Designing a minibinder against bacterial 3-dehydroquinate dehydratase

Target sequence: MRILVLHGPNLNLLGRREPELYGLVDLATIDAMLQRAGQRLGIAVDCVQSNHEGQLIDAIQSAIGRCDGIVINPGGLSHSSVSLRDALAAGPPALEVHLSNIHAREPFRQRSLTAGACLGGVYGLGAAGYVLALEGLVARLRDAGKA

Starting binder sequence: SAFEEIFKLVGEILYGNLSFDEMIERTEKILEILEKMGEEEFLQRQIRLLRKIIKLMKKNPGSERVRKIVLESMLFLKLMVEQFYEEQKAKQ

This is the structural model for those sequences.
Amino acid sequence: MRILVLHGPNLNLLGRREPELYGLVDLATIDAMLQRAGQRLGIAVDCVQSNHEGQLIDAIQSAIGRCDGIVINPGGLSHSSVSLRDALAAGPPALEVHLSNIHAREPFRQRSLTAGACLGGVYGLGAAGYVLALEGLVARLRDAGKA
Amino acid sequence: SAFEEIFKLVGEILYGNLSFDEMIERTEKILEILEKMGEEEFLQRQIRLLRKIIKLMKKNPGSERVRKIVLESMLFLKLMVEQFYEEQKAKQ
């Protein structure tokens, strides 16, 4: 089993700037923990970050037939990108992650255009949401394979 | 065991409605336990995270925004230590 983890725009700033805005856990630590969780689960995990919508779309397309699932934090693209939504709808089964509770933020962040193309999502749990989403996706995919 | 003490301390931070001073005390105890476990890169990442948590709390006494950041970071640490614990059990 192979899972692609995608980090959208600005997520390379996690843990590296103002803690009240970006938190304390950096992206390198998140990726290392996802790789370690993958080893424990007996799966391969690929992690990619991009500030470019087109690169995220290309990564999703390249995952078709290659990866069994996607965990994506689309960043701000959740709220504005129909193109990313369409790519996710065409790609492997996906779970969406947001570090914050997007429903407690600005009104324009309270709607996710990408959520409808995903199996579900995790938000408001900080960096832990990535690991929880990975575990949940793997469990869902393994259970679906039994059915 | 050392893991049981970490989980107890993390639980007190996450669920105990502690003051920042009480949270710092428990975080420092967790840090001391992790420092004695070894030099593995996984442990060093947790140690660096705990030092950031302590520094942030000391700089911002009483901040509810910082409390939220600390609790989210502590949840992350709990999951990482749980994974590490399960890995050590599987090797035995």
């Amino acid at each position: 089993m192979r899972i692609l983890v995608l980090h959208g725009p600005n997520l390379n700033l996690l843990g590296r700037r103002e803690p009240e805005l970006y938190g304390l856990v950096d992206l390198a630590t998140i990726d290392a923990m996802l790789q370690r969780a993958g080893q424990r689960l007996g799966i391969a995990v690929d992690c990619v970050q991009s500030n470019h919508e087109g690169q995220l779309i290309d990564a999703i397309q390249s995952a078709i037939g290659r990866c069994d699932g996607i965990v994506i934090n689309p960043g701000g693209l959740s709220h504005s990108s129909v193109s990313l939504r369409d790519a996710l709808a065409a790609g492997p089964p996906a779970l969406e992650v947001h570090l914050s509770n997007i429903h407690a933020r600005e009104p324009f962040r309270q709607r996710s255009l990408t959520a409808g193309a995903c199996l579900g999502g995790v938000y408001g749990l900080g960096a832990a949401g990535y690991v929880l989403a990975l575990e949940g996706l793997v469990a869902r995919l393994r259970d679906a394979g039994k059915a | 065991s050392a893991f049981e003490e970490i989980f107890k301390l993390v639980g007190e931070i996450l669920y105990g409605n502690l003051s920042f001073d009480e949270m710092i005390e428990r975080t420092e105890k967790i840090l001391e336990i992790l420092e004695k476990m070894g030099e593995e890169e996984f442990l060093q990442r947790q140690i660096r995270l705990l030092r950031k948590i302590i520094k942030l709390m000391k700089k911002n006494p009483g901040s509810e925004r910082v409390r939220k950041i600390v609790l989210e970071s502590m949840l992350f640490l709990k999951l990482m230590v749980e994974q590490f614990y399960e890995e050590q059990k599987a090797k035995q």

Every structure here, and every gain, loss or lack of change in binding, is computed rather than measured.

1. The binder's Leu75, in helix 4, rests against the target's Ala128. Is the L75E variant predicted to bind more tightly than the starting design, the first parent sequence? No, less tightly, so the swap is dropped. Glu75 makes no lasting contact with the target, probably because a charged carboxylate is a poor partner for alanine's methyl group.

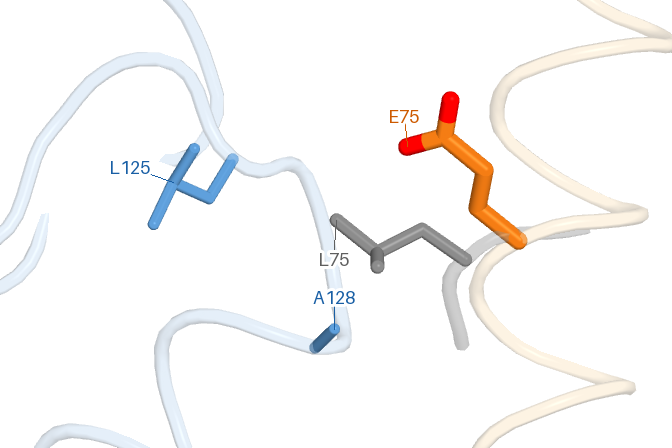
Close-up of L75E near the target's Leu125 and Ala128, with the old side chain gray, the new one orange and target residues blue. Throughout, dashed lines are the polar contacts of just the one model drawn; the description keeps to bonds found in a majority of the models.

2. In binder helix 3, Phe42 lies against the target's Arg36, while Lys55 has no steady partner. What would you expect from F42L and K55D together? Expect stronger binding, probably; both swaps enter the parent sequence. Leu42 meets the target's Met33, Asp55 stays out of contact, and the binder's Arg45 gains a salt bridge to target Asp26. Leucine against methionine is a plausible nonpolar match, but this trial cannot divide the credit between the swaps.

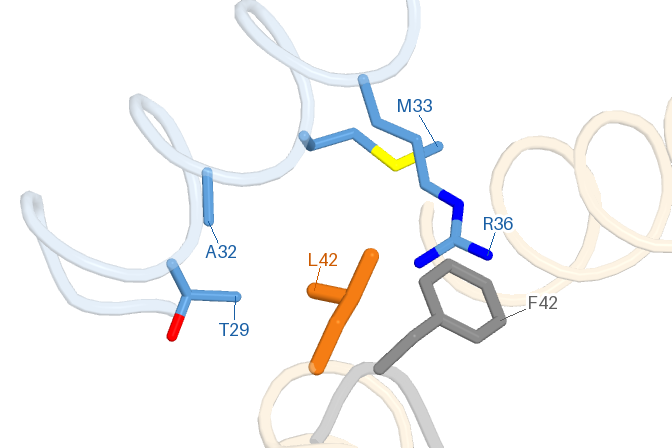
Close-up of F42L with the target's Thr29, Ala32, Met33 and Arg36.

3. The binder's Leu42 now touches the target's Met33. True or false: L42T changes predicted binding very little. False; it deteriorates sharply, and leucine stays. Thr42 only grazes the target's Ala32, Met33 and Arg36. It is likely too short and too polar to cover this patch.

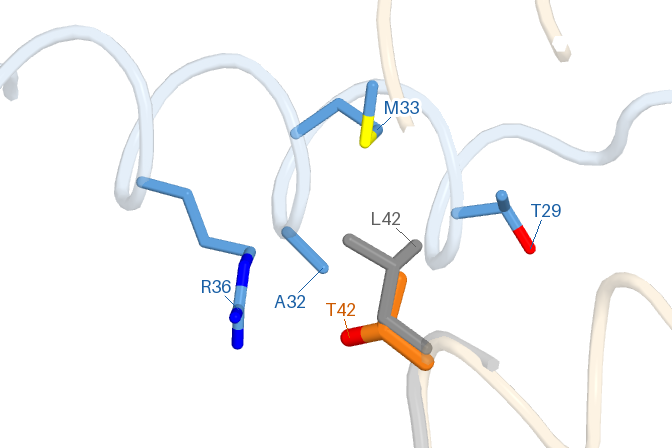
Close-up of L42T with the target's Thr29, Ala32, Met33 and Arg36.

4. Phe76, in binder helix 4, spans the target's Val25, Thr29, Met33, Ala127 and Ala128. Is F76I a neutral change in the model? No, it is highly detrimental and is discarded. Ile76 keeps the methionine and the alanines but no longer reaches Val25 or Thr29. Being hydrophobic seems insufficient here without the breadth of the ring.

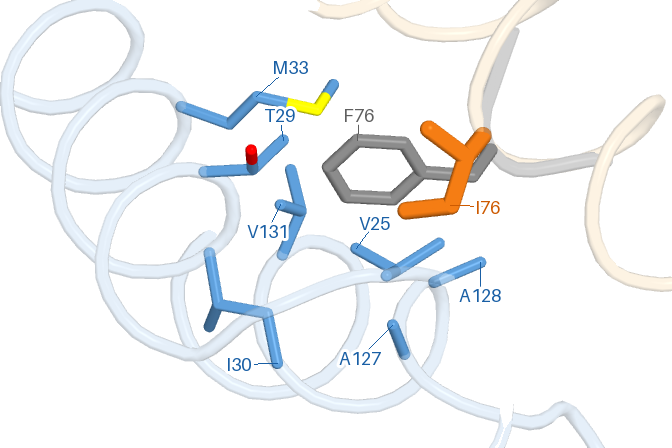
Close-up of F76I among target residues including Val25, Thr29, Met33, Ala127 and Ala128.

5. This trial returns to the binder's Leu42, beside the target's Met33. Is the L42I variant predicted to bind worse? Yes, worse, so the parent sequence stands. Ile42 still touches Met33 and adds target Ala32, so the contacts alone do not explain the loss. Like threonine, isoleucine branches next to the backbone, which may suit this helical position less well.

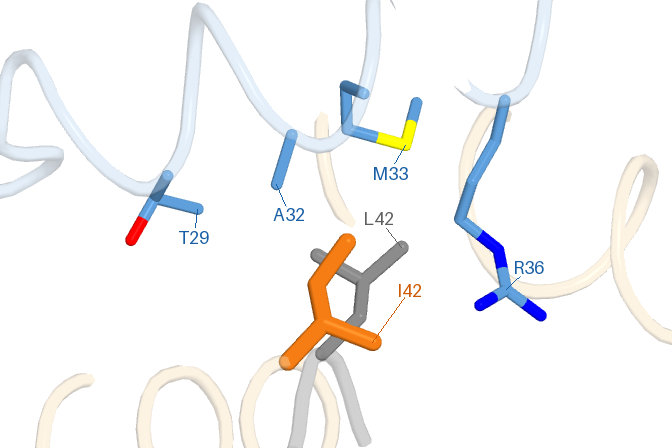
Close-up of L42I with the target's Thr29, Ala32, Met33 and Arg36.

6. Glu72, in binder helix 4, sits against Gly126 in a target loop. Which direction does predicted binding move with E72K? Downward, and glutamate is kept. Lys72 lies by the target's Leu21 and Gly23 instead, while binder Arg45 loses its packing against target Thr29, and binder Phe76 against target Ala128. The charge reversal may unsettle how the helices sit.

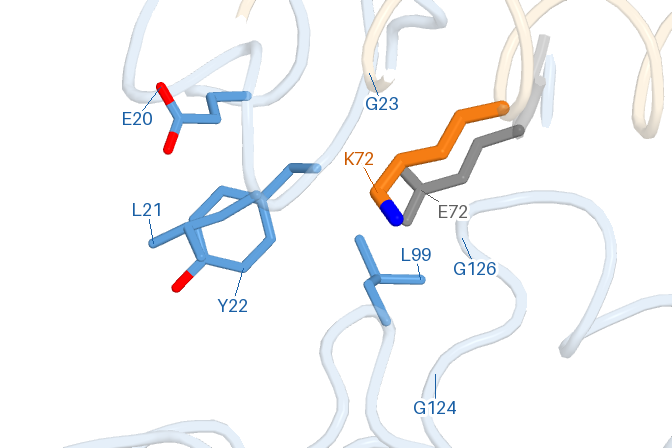
Close-up of E72K among target residues including Leu21, Gly23 and Gly126.

7. The binder's Phe76 covers the largely nonpolar target surface from Val25 and Met33 to Ala128. Does the F76K variant bind more tightly in the model than the parent sequence? No, far less tightly, and it is set aside. The binder cannot be placed reliably, so there are no new contacts to read. Losing the ring and burying a charge would both be expected to cost dearly.

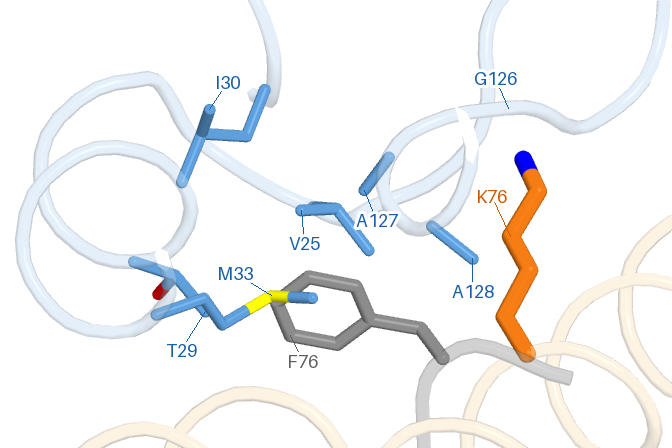
Close-up of F76K among target residues including Val25, Thr29, Met33, Ala127 and Ala128.

8. Glu40, in a binder loop, forms a salt bridge with the target's Arg36. What would you expect from E40D? Expect stronger binding, probably, and the swap joins the parent sequence. Asp40 preserves the bridge, and the binder's Gln83 now also leans on Arg36. The shorter acid may hold the arginine in a better position, with less flexibility to give up.

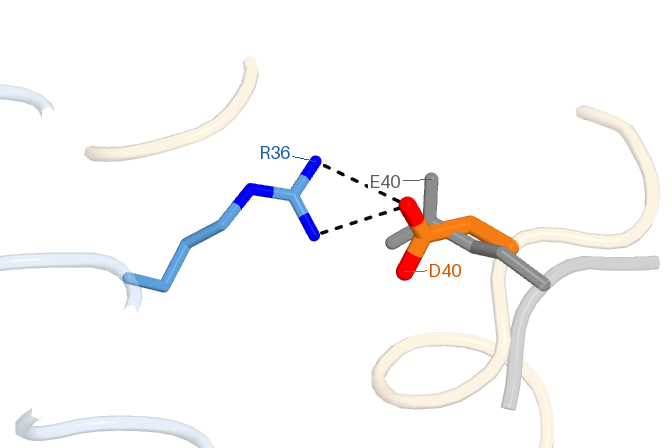
Close-up of E40D with the target's Arg36.

9. The binder's Leu49, in helix 3, touches target Leu24 and Val25. Its Gln83, in helix 4, touches target Met33, Arg36 and Ala37 and hydrogen-bonds to Arg40. True or false: L49N with Q83E changes predicted binding very little. True, and neither is adopted. Asn49 retains only Leu24. Glu83 forms a salt bridge with Arg40 but comes near the like charge of target Glu135. Gains and losses may cancel, though neither swap is tested alone.

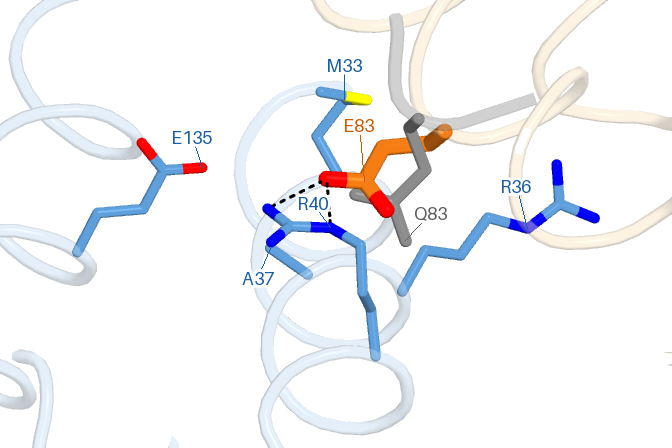
Close-up of Q83E with the target's Met33, Arg36, Ala37, Arg40 and Glu135.

10. Glu4, in binder helix 1, has no steady contact with the target. Is E4D neutral for predicted binding? Yes, neutral, and the parent sequence is unchanged. Asp4 carries the same charge and is likewise away from the interface.

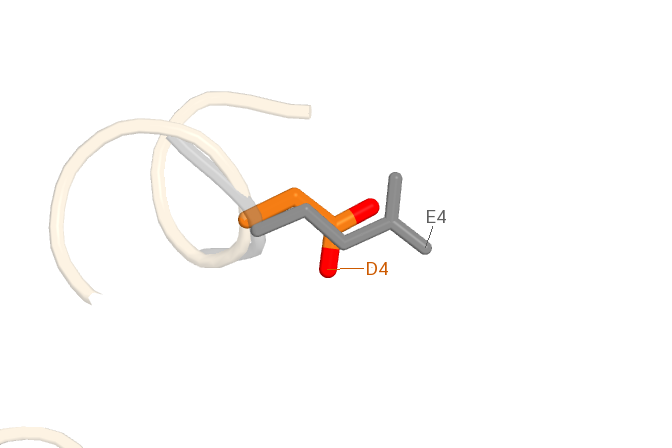
Close-up of E4D, with no target residue near enough to draw.

11. Val66, in binder helix 4, also lacks a steady target partner. Is the V66A variant predicted to bind worse? No, better, and it becomes the parent sequence. Ala66 makes no contact itself, but binder Lys52 gains hydrogen bonds to the backbone of target Gly15 and Leu24, and binder Arg45 reaches target Ala28. Some nonpolar contacts disappear, including binder Ile53 with target Leu24. The effect appears indirect: a smaller side chain may let the helices settle differently.

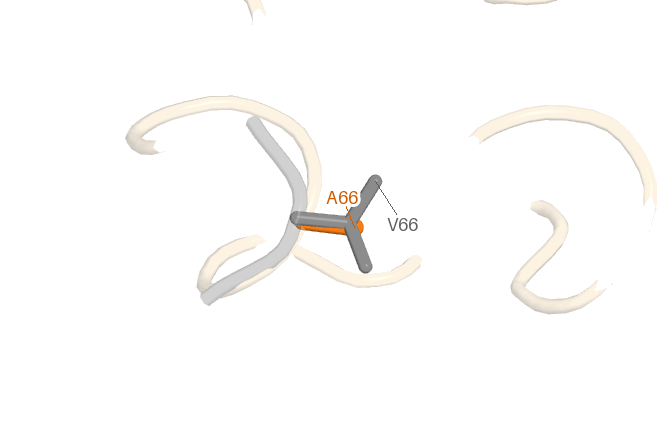
Close-up of V66A, with no target residue near enough to draw.

12. Phe7, in binder helix 1, sits away from the target. Which direction does predicted binding move with F7L? Nowhere; it stays flat, and phenylalanine remains. Leu7 does not reach the target either, and presumably serves the fold about as well.

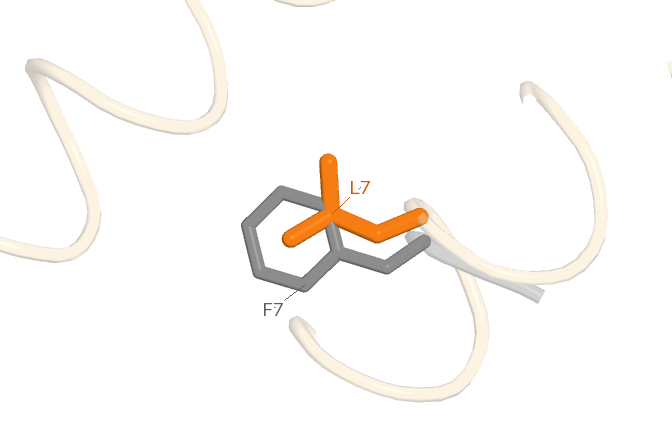
Close-up of F7L, with no target residue near enough to draw.

13. Neither Glu82 nor Tyr85, in binder helix 4, holds a target contact. Is the variant with E82K and Y85E predicted to bind more tightly than the parent sequence? No, about as tightly, so both are left behind. The new side chains find no target partners, which likely explains why their charges matter little.

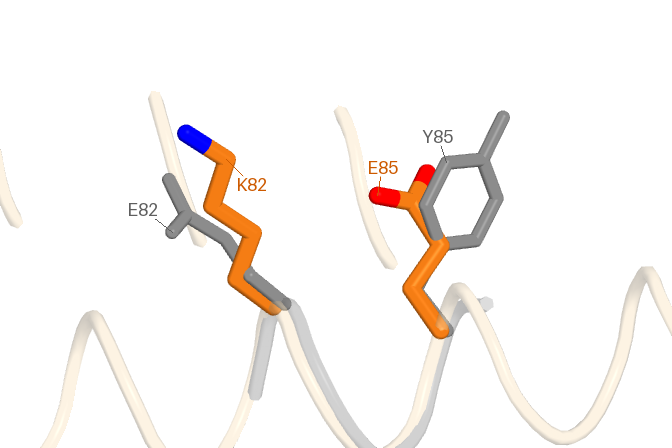
Close-up of E82K and Y85E, with no target residue near enough to draw.

14. The binder's Leu42 now touches target Met33 and Arg36, and its Leu49 touches target Leu24 and Val25. What would you expect from L42Q with L49W? Expect much weaker binding, likely; the pair is rejected. Gln42 hydrogen-bonds to Arg36 but leaves Met33, and Trp49 keeps only Val25. Binder Arg45 and Lys52 lose their hydrogen bonds to target Thr29 and Gly15, respectively. Polarity at 42, bulk at 49 or both could be responsible.

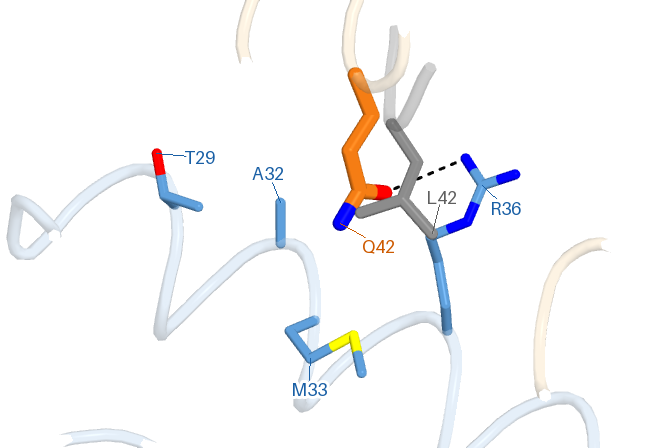
Close-up of L42Q with the target's Thr29, Ala32, Met33 and Arg36.

15. Ser73, in binder helix 4, rests on the target's Leu24. True or false: S73A changes predicted binding very little. True, and serine stays. Ala73 makes the same contact, suggesting that the hydroxyl contributes little.

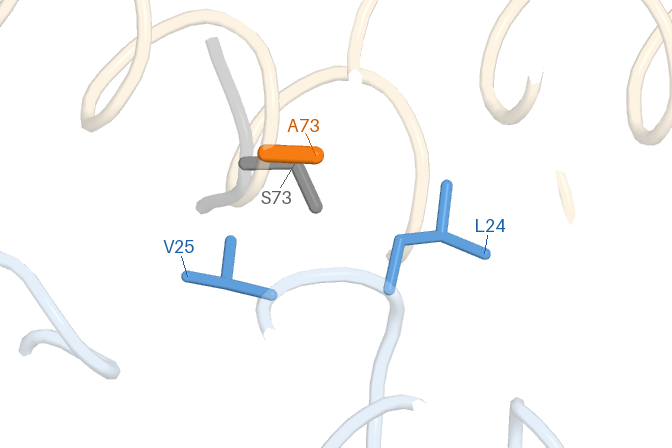
Close-up of S73A with the target's Leu24 and Val25.

16. The binder's Glu4 is out of contact, and its Phe84, in helix 4, only brushes target Arg36. Is E4D with F84L neutral in the model? Yes, neutral, and neither is carried forward. Asp4 remains distant and Leu84 skims the same arginine, so the ring seems dispensable at this edge.

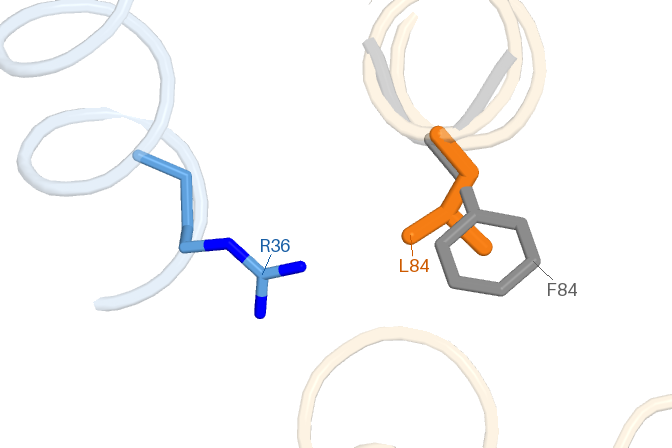
Close-up of F84L with the target's Arg36.

17. Glu64, in binder helix 4, has no steady target partner, and binder Phe84 again just reaches target Arg36. Is the variant with E64K and F84L predicted to bind worse? No, about equally, and the parent sequence holds. Lys64 finds no partner and Leu84 stays marginal. Binder Ile53 regains target Leu24 without evident benefit.

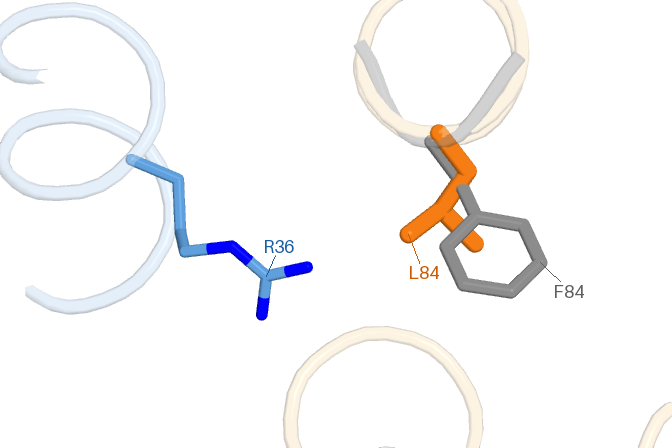
Close-up of F84L with the target's Arg36.

18. Met80, in binder helix 4, lies across the target's Thr29 and Met33. Which direction does predicted binding move with M80E? Downward, so methionine is retained. Glu80 touches only Met33, binder Leu42 loses that same methionine, and binder Arg45 loses its salt bridge to target Asp26. A charge in this nonpolar cluster probably disturbs its neighbors too.

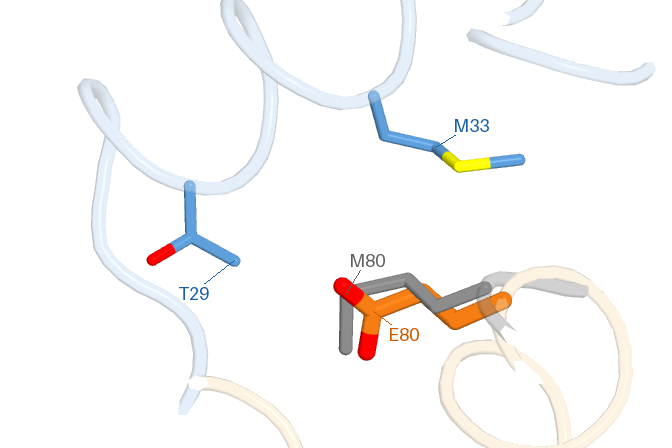
Close-up of M80E with the target's Thr29 and Met33.

19. Glu87, in binder helix 4, forms a salt bridge with the target's Arg36. Is the E87A variant predicted to bind more tightly than the parent sequence? No, less tightly, and it is not kept. Ala87 has neither the reach nor the charge to engage Arg36, and the missing bridge is the likely cost.

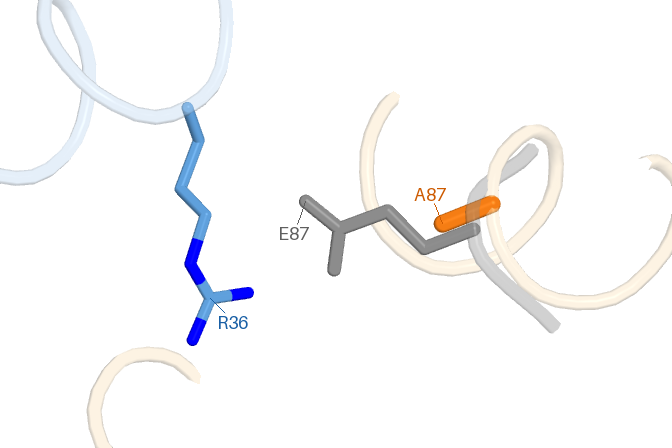
Close-up of E87A with the target's Arg36.

The best design overall comes from trial 11 and carries E40D, F42L, K55D and V66A. Its modelled interface is confident, and it is predicted to bind far better than the starting design.

Final binder sequence: SAFEEIFKLVGEILYGNLSFDEMIERTEKILEILEKMGEDELLQRQIRLLRKIIDLMKKNPGSERARKIVLESMLFLKLMVEQFYEEQKAKQ

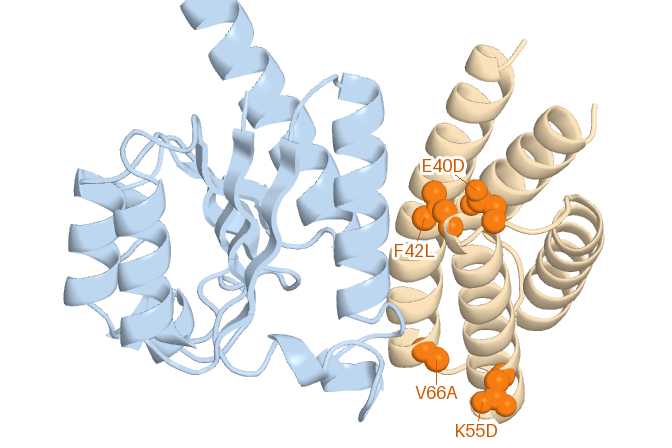
The whole final complex, with the target pale blue, the binder pale orange and the side chains that differ from the start as orange spheres.

The predictions favor a nonpolar center over the target's Val25, Met33, Ala127 and Ala128. On the binder, that means the broad ring of Phe76, supported by Leu75 and Met80, with leucine at 42 in preference to isoleucine or threonine. Binder Leu49, Leu56 and Ile69 extend the nonpolar cover around target Leu24, and binder Leu79 reaches target Val131, though none of these is changed on its own.

Around that center, the predictions favor acids facing the target's Arg36, namely aspartate at binder position 40 and glutamate at 87. The final model also pairs binder Arg45 with target Asp26 and Thr29, binder Lys52 with the backbone of target Gly15 and Leu24, binder Arg65 with target Glu20, and binder Gln83 with target Arg40. Just off the interface, alanine is preferred to valine at binder position 66, while the swaps tried at 4, 7, 64, 82, 84 and 85 make little computed difference.

The changes to avoid in the binder, by these predictions, are a charge at 75, 76 or 80, a smaller side chain at 76, lysine at 72, glutamine at 42 combined with tryptophan at 49, and loss of the acid at 87.